Side-chain choices in a minibinder against an actinomycete acyl carrier protein

How can a binder cover exposed hydrophobic side chains when charged groups lie all around them? This site on an acyl carrier protein from Actinomycetes mixes leucine, isoleucine and phenylalanine with many carboxylates and the occasional arginine. Shielding the former from water is favorable, whereas burying the latter without a partner is costly.

The target sequence is: MTSSAVPSPADVRSRTRDALRQRLGPLDTVPDETPLPDALGPRYDSLTALECIGLVEAEFGIEVDFIEHDVRHAFRSIAAITGFVHDLLEDQASLRAHR

The starting minibinder, 94 residues long, is: SDRQEMIEAHLKLLEDVIDGLRKYKAGELTYSPESLETVRQLFIKALKSLAKKFEKVDPEISKQTKELVEKIEADAGKFYEDLKSFHEWLLKQR

Here is the predicted structure of the unmutated complex.
Amino acid sequence: MTSSAVPSPADVRSRTRDALRQRLGPLDTVPDETPLPDALGPRYDSLTALECIGLVEAEFGIEVDFIEHDVRHAFRSIAAITGFVHDLLEDQASLRAHR
Amino acid sequence: SDRQEMIEAHLKLLEDVIDGLRKYKAGELTYSPESLETVRQLFIKALKSLAKKFEKVDPEISKQTKELVEKIEADAGKFYEDLKSFHEWLLKQR
Repeated sequence: MTSSAVPSPADVRSRTRDALRQRLGPLDTVPDETPLPDALGPRYDSLTALECIGLVEAEFGIEVDFIEHDVRHAFRSIAAITGFVHDLLEDQASLRAHR
Repeated sequence: SDRQEMIEAHLKLLEDVIDGLRKYKAGELTYSPESLETVRQLFIKALKSLAKKFEKVDPEISKQTKELVEKIEADAGKFYEDLKSFHEWLLKQR
């Protein structure tokens, strides 16, 4: 049974915010579309972005391919991360459905 | 063009990490030892993936990337210096 194979975009968003909070602190006032460097300033530097990628990988059980994806673009905002993760999970579910 | 695109992806990742480490060393950013170790481990994972992808496209870049991983694993204290040296080398491969 595969009825819960892919979380809804809203669920991905909520879990993304929770995962990122572990490193970035409270995000309640950060709009989804606002670029994280703009919202957080120096707190969201290139090393912190790498840590956030790792937290998202752990939360969703995914592995981000740095050659295949422009991860800086994909991780620029909460909305971008949510879309990237949701699309990746949908692609993985589609491949599994073809077995 | 696959080779060139892959070199650019490799350079982009290196430059991001080097820039962050430079700012940390300059006192412009503060990181805990745990955060720095986390970054180092994530970068090692990314480098291993890059080395594997280069095996058929450019075996010398693959080999040198694997050697960088070995250097980074052996001596965390030279992480920044090892990355800078490798970056200079990789720029010449473009």

All structures and binding effects here are computed rather than measured, with a model scoring each interface.

At the start, the binder's first helix lies against target Ser46, Leu47, Phe66 and Ile67 and forms salt bridges with Asp70 and Arg72. A loop passes target Asp45, and the second helix runs from target Leu47 and Glu51 to Asp65 and Ile67. Every replacement is in the binder, and each design is compared with the template, meaning the best design so far.

What happens when p.Gly20Trp in the first helix is combined with p.Leu50Ile in the second?

Result: The design is far inferior by the score and is set aside. In the template, binder Gly20 only grazes target Ser46 and Leu47, while Leu50 rests against target Ile67. The variant cannot be placed reliably on the target. An indole may not fit where glycine sits, but this pair alone cannot assign the blame.

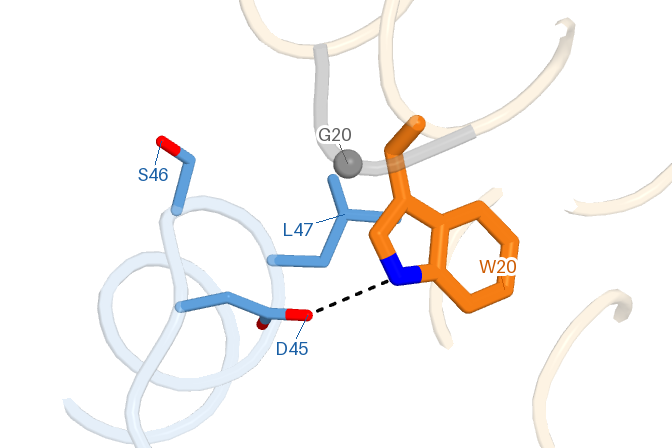
The p.Gly20Trp replacement, with the old residue in gray, the new one in orange and target Asp45, Ser46 and Leu47 in blue. These views use one predicted model apiece and draw its polar contacts as dashes; the text counts only contacts that most of the models share.

How does the binder fare with p.Leu29His in the loop and p.Val39Tyr in the second helix?

Result: Together they are expected to reduce affinity greatly, and neither is kept. Beforehand, binder Leu29 lies against target Asp45, and binder Val39 against target Leu47. No dependable bound arrangement emerges afterward. Crowding by the much larger tyrosine is plausible, although its effect is not separated from the histidine's.

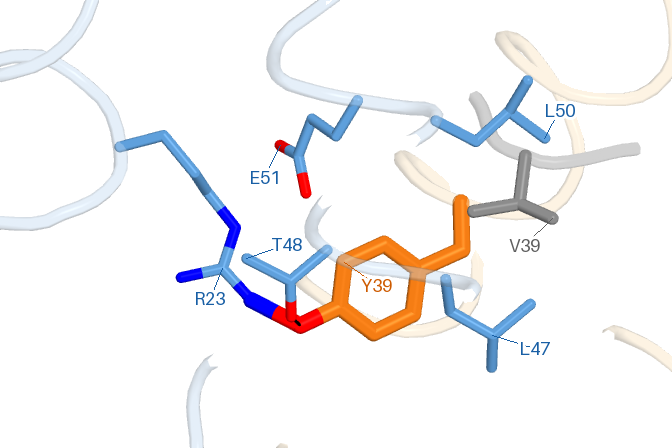
The p.Val39Tyr replacement beside target Arg23, Leu47, Thr48, Leu50 and Glu51.

What does p.Tyr31Met do in the loop?

Result: Predicted affinity is about the same, so Tyr31 stays. Methionine preserves the tyrosine's packing against target Leu47 but gives up its hydrogen bond to target Asp45. That leucine also gains contact with binder Leu29 and loses it with binder Val17. The hydrogen bond appears dispensable here, or else the repacking offsets its loss.

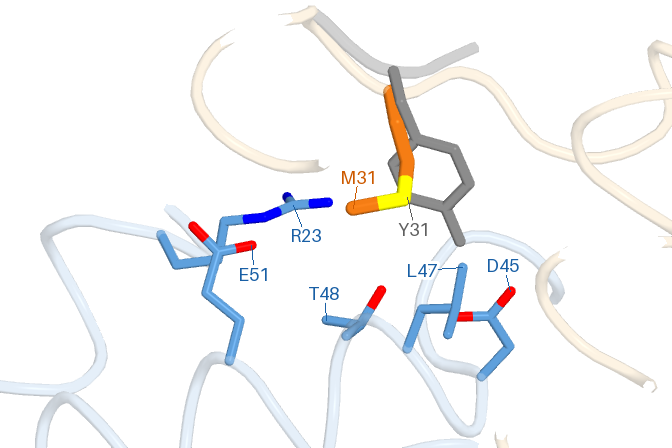
The p.Tyr31Met replacement with target Arg23, Asp45, Leu47, Thr48 and Glu51.

What is the effect of p.Leu50Ile on its own?

Result: This replacement is expected to enhance affinity greatly, and the design becomes the template. Both isomers pack against target Ile67, and binder Asp16 loses its packing against target Ser46, so the contacts do not explain the gain. Isoleucine branches closer to the backbone and may fit the surface more snugly. The earlier paired loss now points to Trp20.

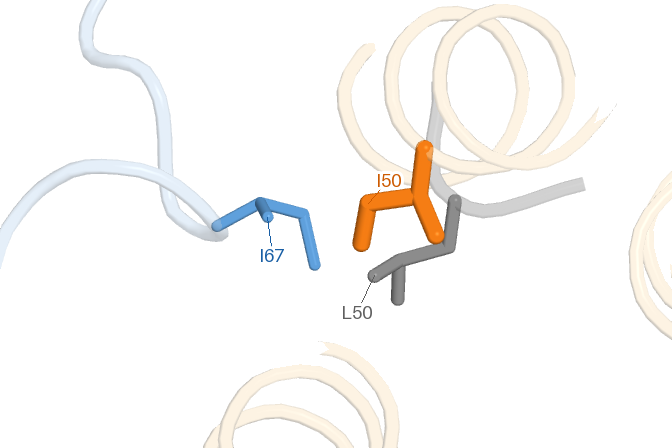
The p.Leu50Ile replacement next to target Ile67.

With Ile50 in place, how does the loop replacement p.Leu29Arg compare?

Result: The score hardly moves, and the template keeps Leu29. Where leucine simply touches target Asp45, arginine forms a salt bridge with it and a hydrogen bond to the backbone of target Pro42. Binder Asp16 also regains its packing against target Ser46. The new polar bonds may only repay the cost of dehydrating and ordering a flexible side chain.

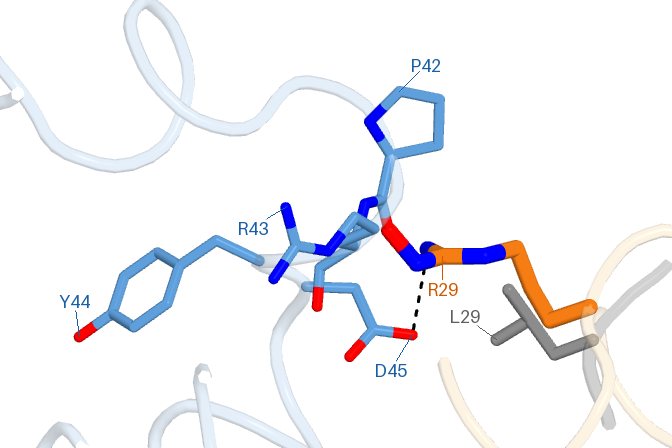
The p.Leu29Arg replacement with target Pro42, Arg43, Tyr44 and Asp45.

What follows from p.Leu21Met in the first helix together with p.Val39Ser in the second?

Result: The design is roughly level with the template by the score and is not adopted. Binder Met21 meets target Leu47, as the leucine does. Binder Ser39 trades valine's packing against target Leu47 and Glu51 for a hydrogen bond to that glutamate. Both replacements seem tolerated, though opposing effects could be cancelling.

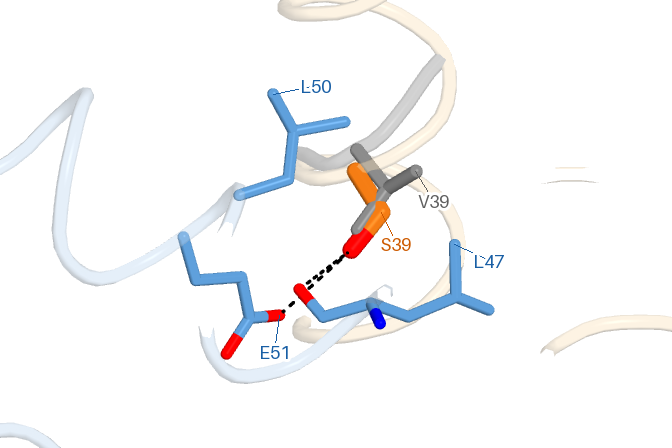
The p.Val39Ser replacement near target Leu47, Leu50 and Glu51.

How does the loop respond to p.Leu29Asp?

Result: Aspartate is expected to reduce affinity, and Leu29 remains. A neutral contact with target Asp45 gives way to a close approach of negative charges, making repulsion a likely cause. Target Glu51 also loses its hydrogen bond with binder Ser35 and its packing with Val39, while gaining contact with binder Thr38.

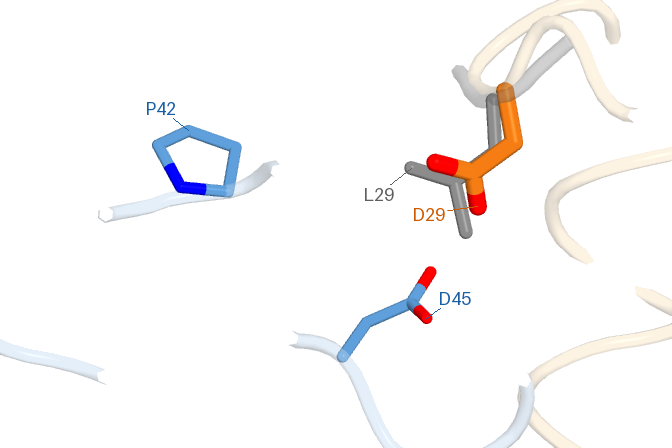
The p.Leu29Asp replacement with target Pro42 and Asp45.

What comes of pairing p.Asp16Ile in the first helix with p.Lys53Tyr in the second?

Result: By the score this design is far inferior, so the template stands. Binder Asp16 has a salt bridge to target Arg72 and a backbone hydrogen bond with target Ser46; isoleucine instead packs against target Ser46 and Leu50. At binder position 53, tyrosine keeps contact with target Ile67 but exchanges lysine's salt bridge to target Asp65 for hydrogen bonds and packing with Asp65 and Glu68. Binder Met6, Lys12 and Leu42 lose packing too. The added contacts apparently cannot make up for the lost charge pairs, though each replacement's share is unknown.

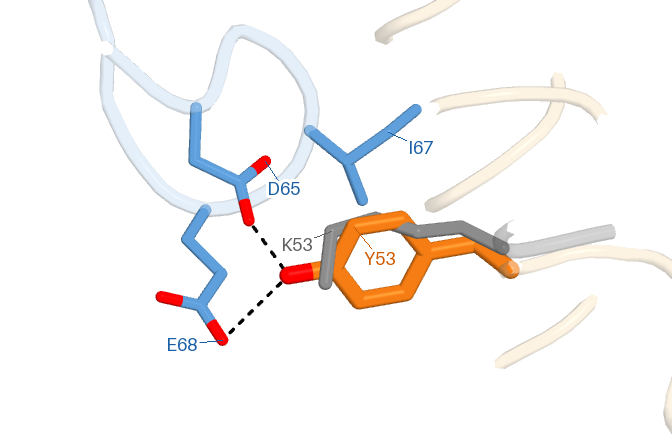
The p.Lys53Tyr replacement beside target Asp65, Ile67 and Glu68.

Where does p.Leu13Phe, in the first helix, leave the design?

Result: It is inferior by the score and is not kept. Phenylalanine retains leucine's contact with target Phe66 and also reaches target Leu50, while binder Lys12 stops packing against target Arg72. The larger ring may disturb its neighbors more than the extra contact is worth.

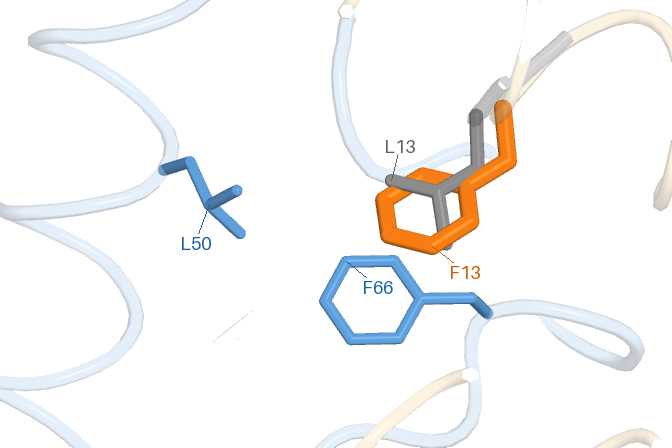
The p.Leu13Phe replacement with target Leu50 and Phe66.

What does p.Gly20Met do in the first helix?

Result: It is expected to reduce affinity sharply, so glycine stays. In this template, binder Gly20 makes a backbone hydrogen bond with target Ser46; with methionine, the model finds no trustworthy placement. Since flexible methionine fares poorly, as does the design carrying tryptophan, the helix probably approaches the target too closely here for a large side chain.

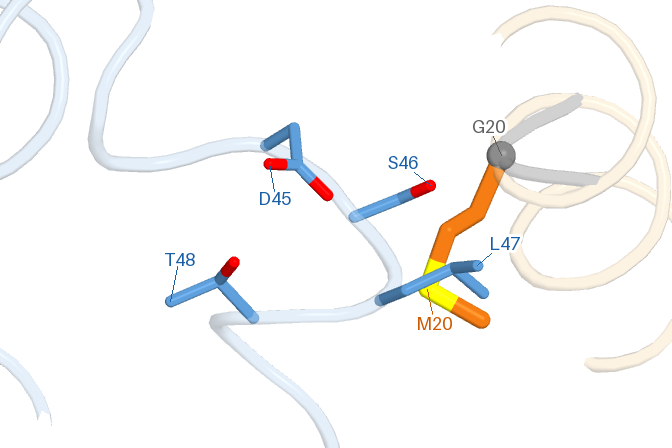
The p.Gly20Met variant laid onto the earlier design's pose, with target Asp45, Ser46, Leu47 and Thr48.

How does p.Leu29Val compare in the loop?

Result: No appreciable change in affinity is expected, and the template is retained. The shorter valine scarcely reaches target Asp45, which leucine lies against, and target Glu51 packs with binder Thr38 in place of Val39. Packing at position 29 seems to matter little, since of its single replacements only the acidic one carries a penalty.

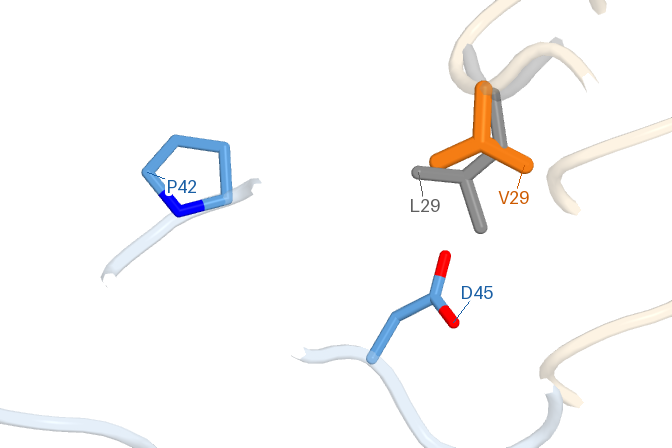
The p.Leu29Val replacement near target Pro42 and Asp45.

What is the effect of reversing a charge at the start of the first helix with p.Asp2Lys?

Result: The two designs score about equally, and Asp2 stays. Neither side chain holds a lasting contact with the target, although binder Lys12 loses its packing against target Arg72. A positive charge this far from the site apparently gains little from the target's acidity.

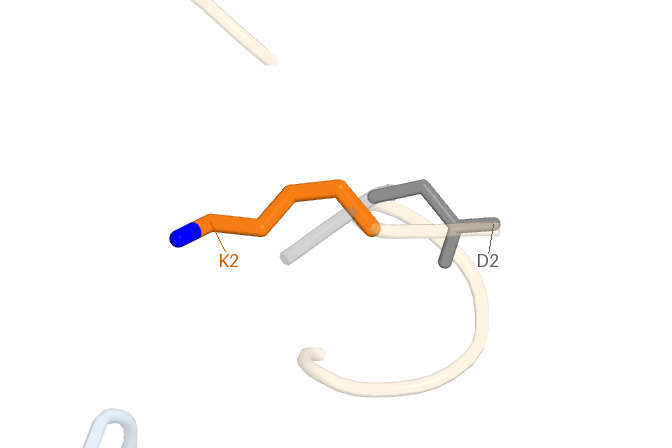
The p.Asp2Lys replacement, with no target residue close enough to be drawn.

How do p.Lys12Met in the first helix and p.Phe54Asp in the second fare together?

Result: A large reduction in affinity is expected, and both are dropped. Binder Lys12 packs against target Arg72, which methionine only brushes. Binder Phe54 lightly touches target Ile67, whereas aspartate has no persistent partner. These modest changes hardly explain so large a loss. Removing a positive charge near target Asp70, or putting a carboxylate in hydrophobic surroundings, could contribute.

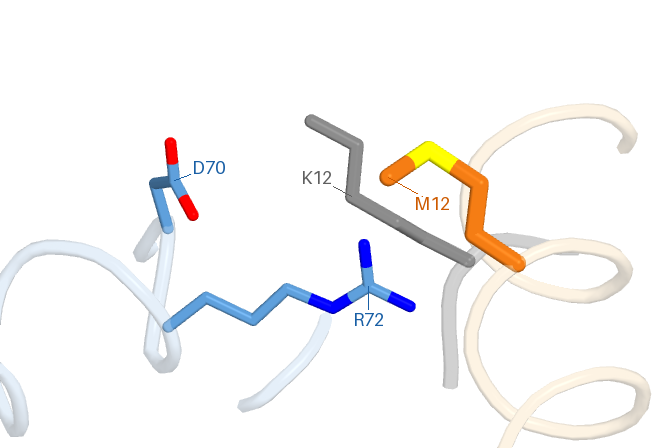
The p.Lys12Met replacement with target Asp70 and Arg72.

What happens with p.Tyr31His in the loop?

Result: Histidine is expected to enhance affinity and joins Ile50 in the template. Like tyrosine, it hydrogen-bonds to target Asp45 and packs against target Leu47; elsewhere, binder Lys45 loses contact with target Glu63. The contacts offer no clear reason for the gain. A compact polar ring may suit this charged edge better than either tyrosine or methionine.

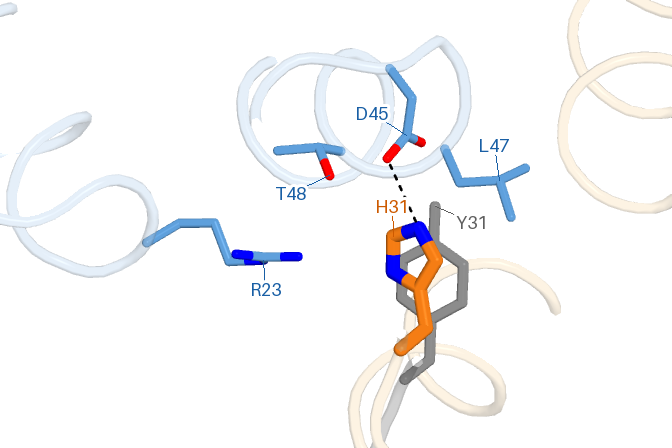
The p.Tyr31His replacement beside target Arg23, Asp45, Leu47 and Thr48.

How does the second helix respond to p.Lys45Pro?

Result: The design is inferior by the score, and Lys45 is retained. The lysine forms a salt bridge with target Glu57, while proline makes no stable target contact. Proline also lacks the amide hydrogen used in helical hydrogen bonding, so backbone strain may add to the loss of the charge pair.

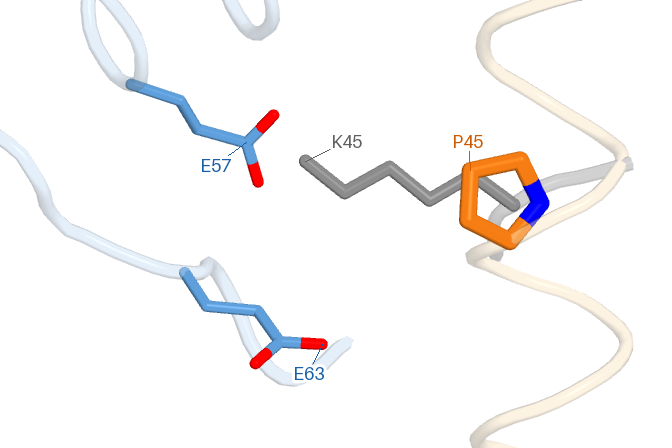
The p.Lys45Pro replacement with target Glu57 and Glu63.

What follows when p.Leu13Phe in the first helix accompanies p.Phe43Thr in the second?

Result: The pair is superior by the score, and both are carried forward. Binder position 13 packs against target Phe66 before and after, and position 43 only skims target Leu50 in either form, leaving the gain unexplained by contacts. Shrinking residue 43 may make room for the ring that was unfavorable alone. However, Thr43 is never tested singly, and the template now also contains His31.

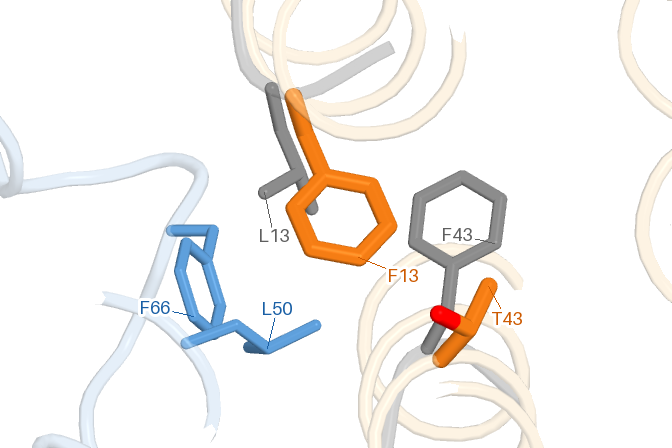
The p.Leu13Phe and p.Phe43Thr replacements with target Leu50 and Phe66.

The best design overall carries p.Leu13Phe, p.Tyr31His, p.Phe43Thr and p.Leu50Ile. It is far superior to the start by the score, and its interface is predicted with confidence.

Its sequence is: SDRQEMIEAHLKFLEDVIDGLRKYKAGELTHSPESLETVRQLTIKALKSIAKKFEKVDPEISKQTKELVEKIEADAGKFYEDLKSFHEWLLKQR

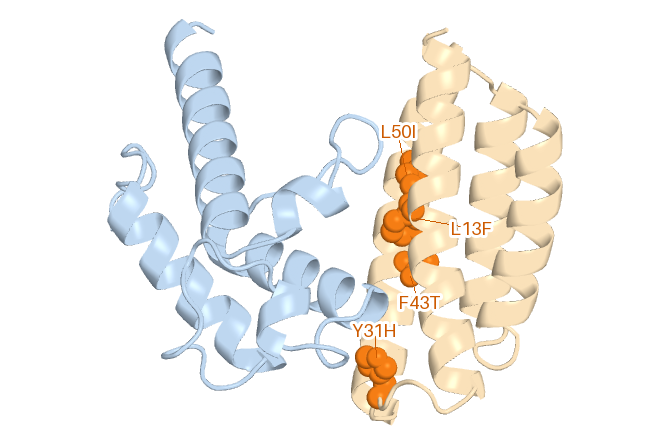
The whole final complex, with the target in pale blue, the binder in pale orange and side chains that differ from the start as orange spheres.

For this target, the predictions favor well-fitted hydrophobic side chains over the nonpolar patches. Isoleucine at binder position 50 is the clearest preference, covering target Ile67 alongside binder Met6 and Ala9. Binder Phe13 and Ala46 meet target Phe66, with Phe13 favored only in the design that also has Thr43. Binder Leu21 and Val39 cover target Leu47, and binder Leu42 lies against target Leu50. In the loop, histidine is preferred at position 31, where it hydrogen-bonds to target Arg23 and Asp45 in the final model.

Around these patches, the predictions favor keeping complementary charges: binder Lys12 with target Asp70, Asp16 with target Arg72, Lys45 with target Glu57 and Lys53 with target Asp65, although no design cleanly isolates any one bridge. Extra positive charge at binder position 2 or 29 brings no expected benefit. The predictions argue against bulk in place of binder Gly20, an acid at position 29 and proline at position 45, and less certainly against tyrosine at 39 or aspartate at 54, each seen only with another replacement.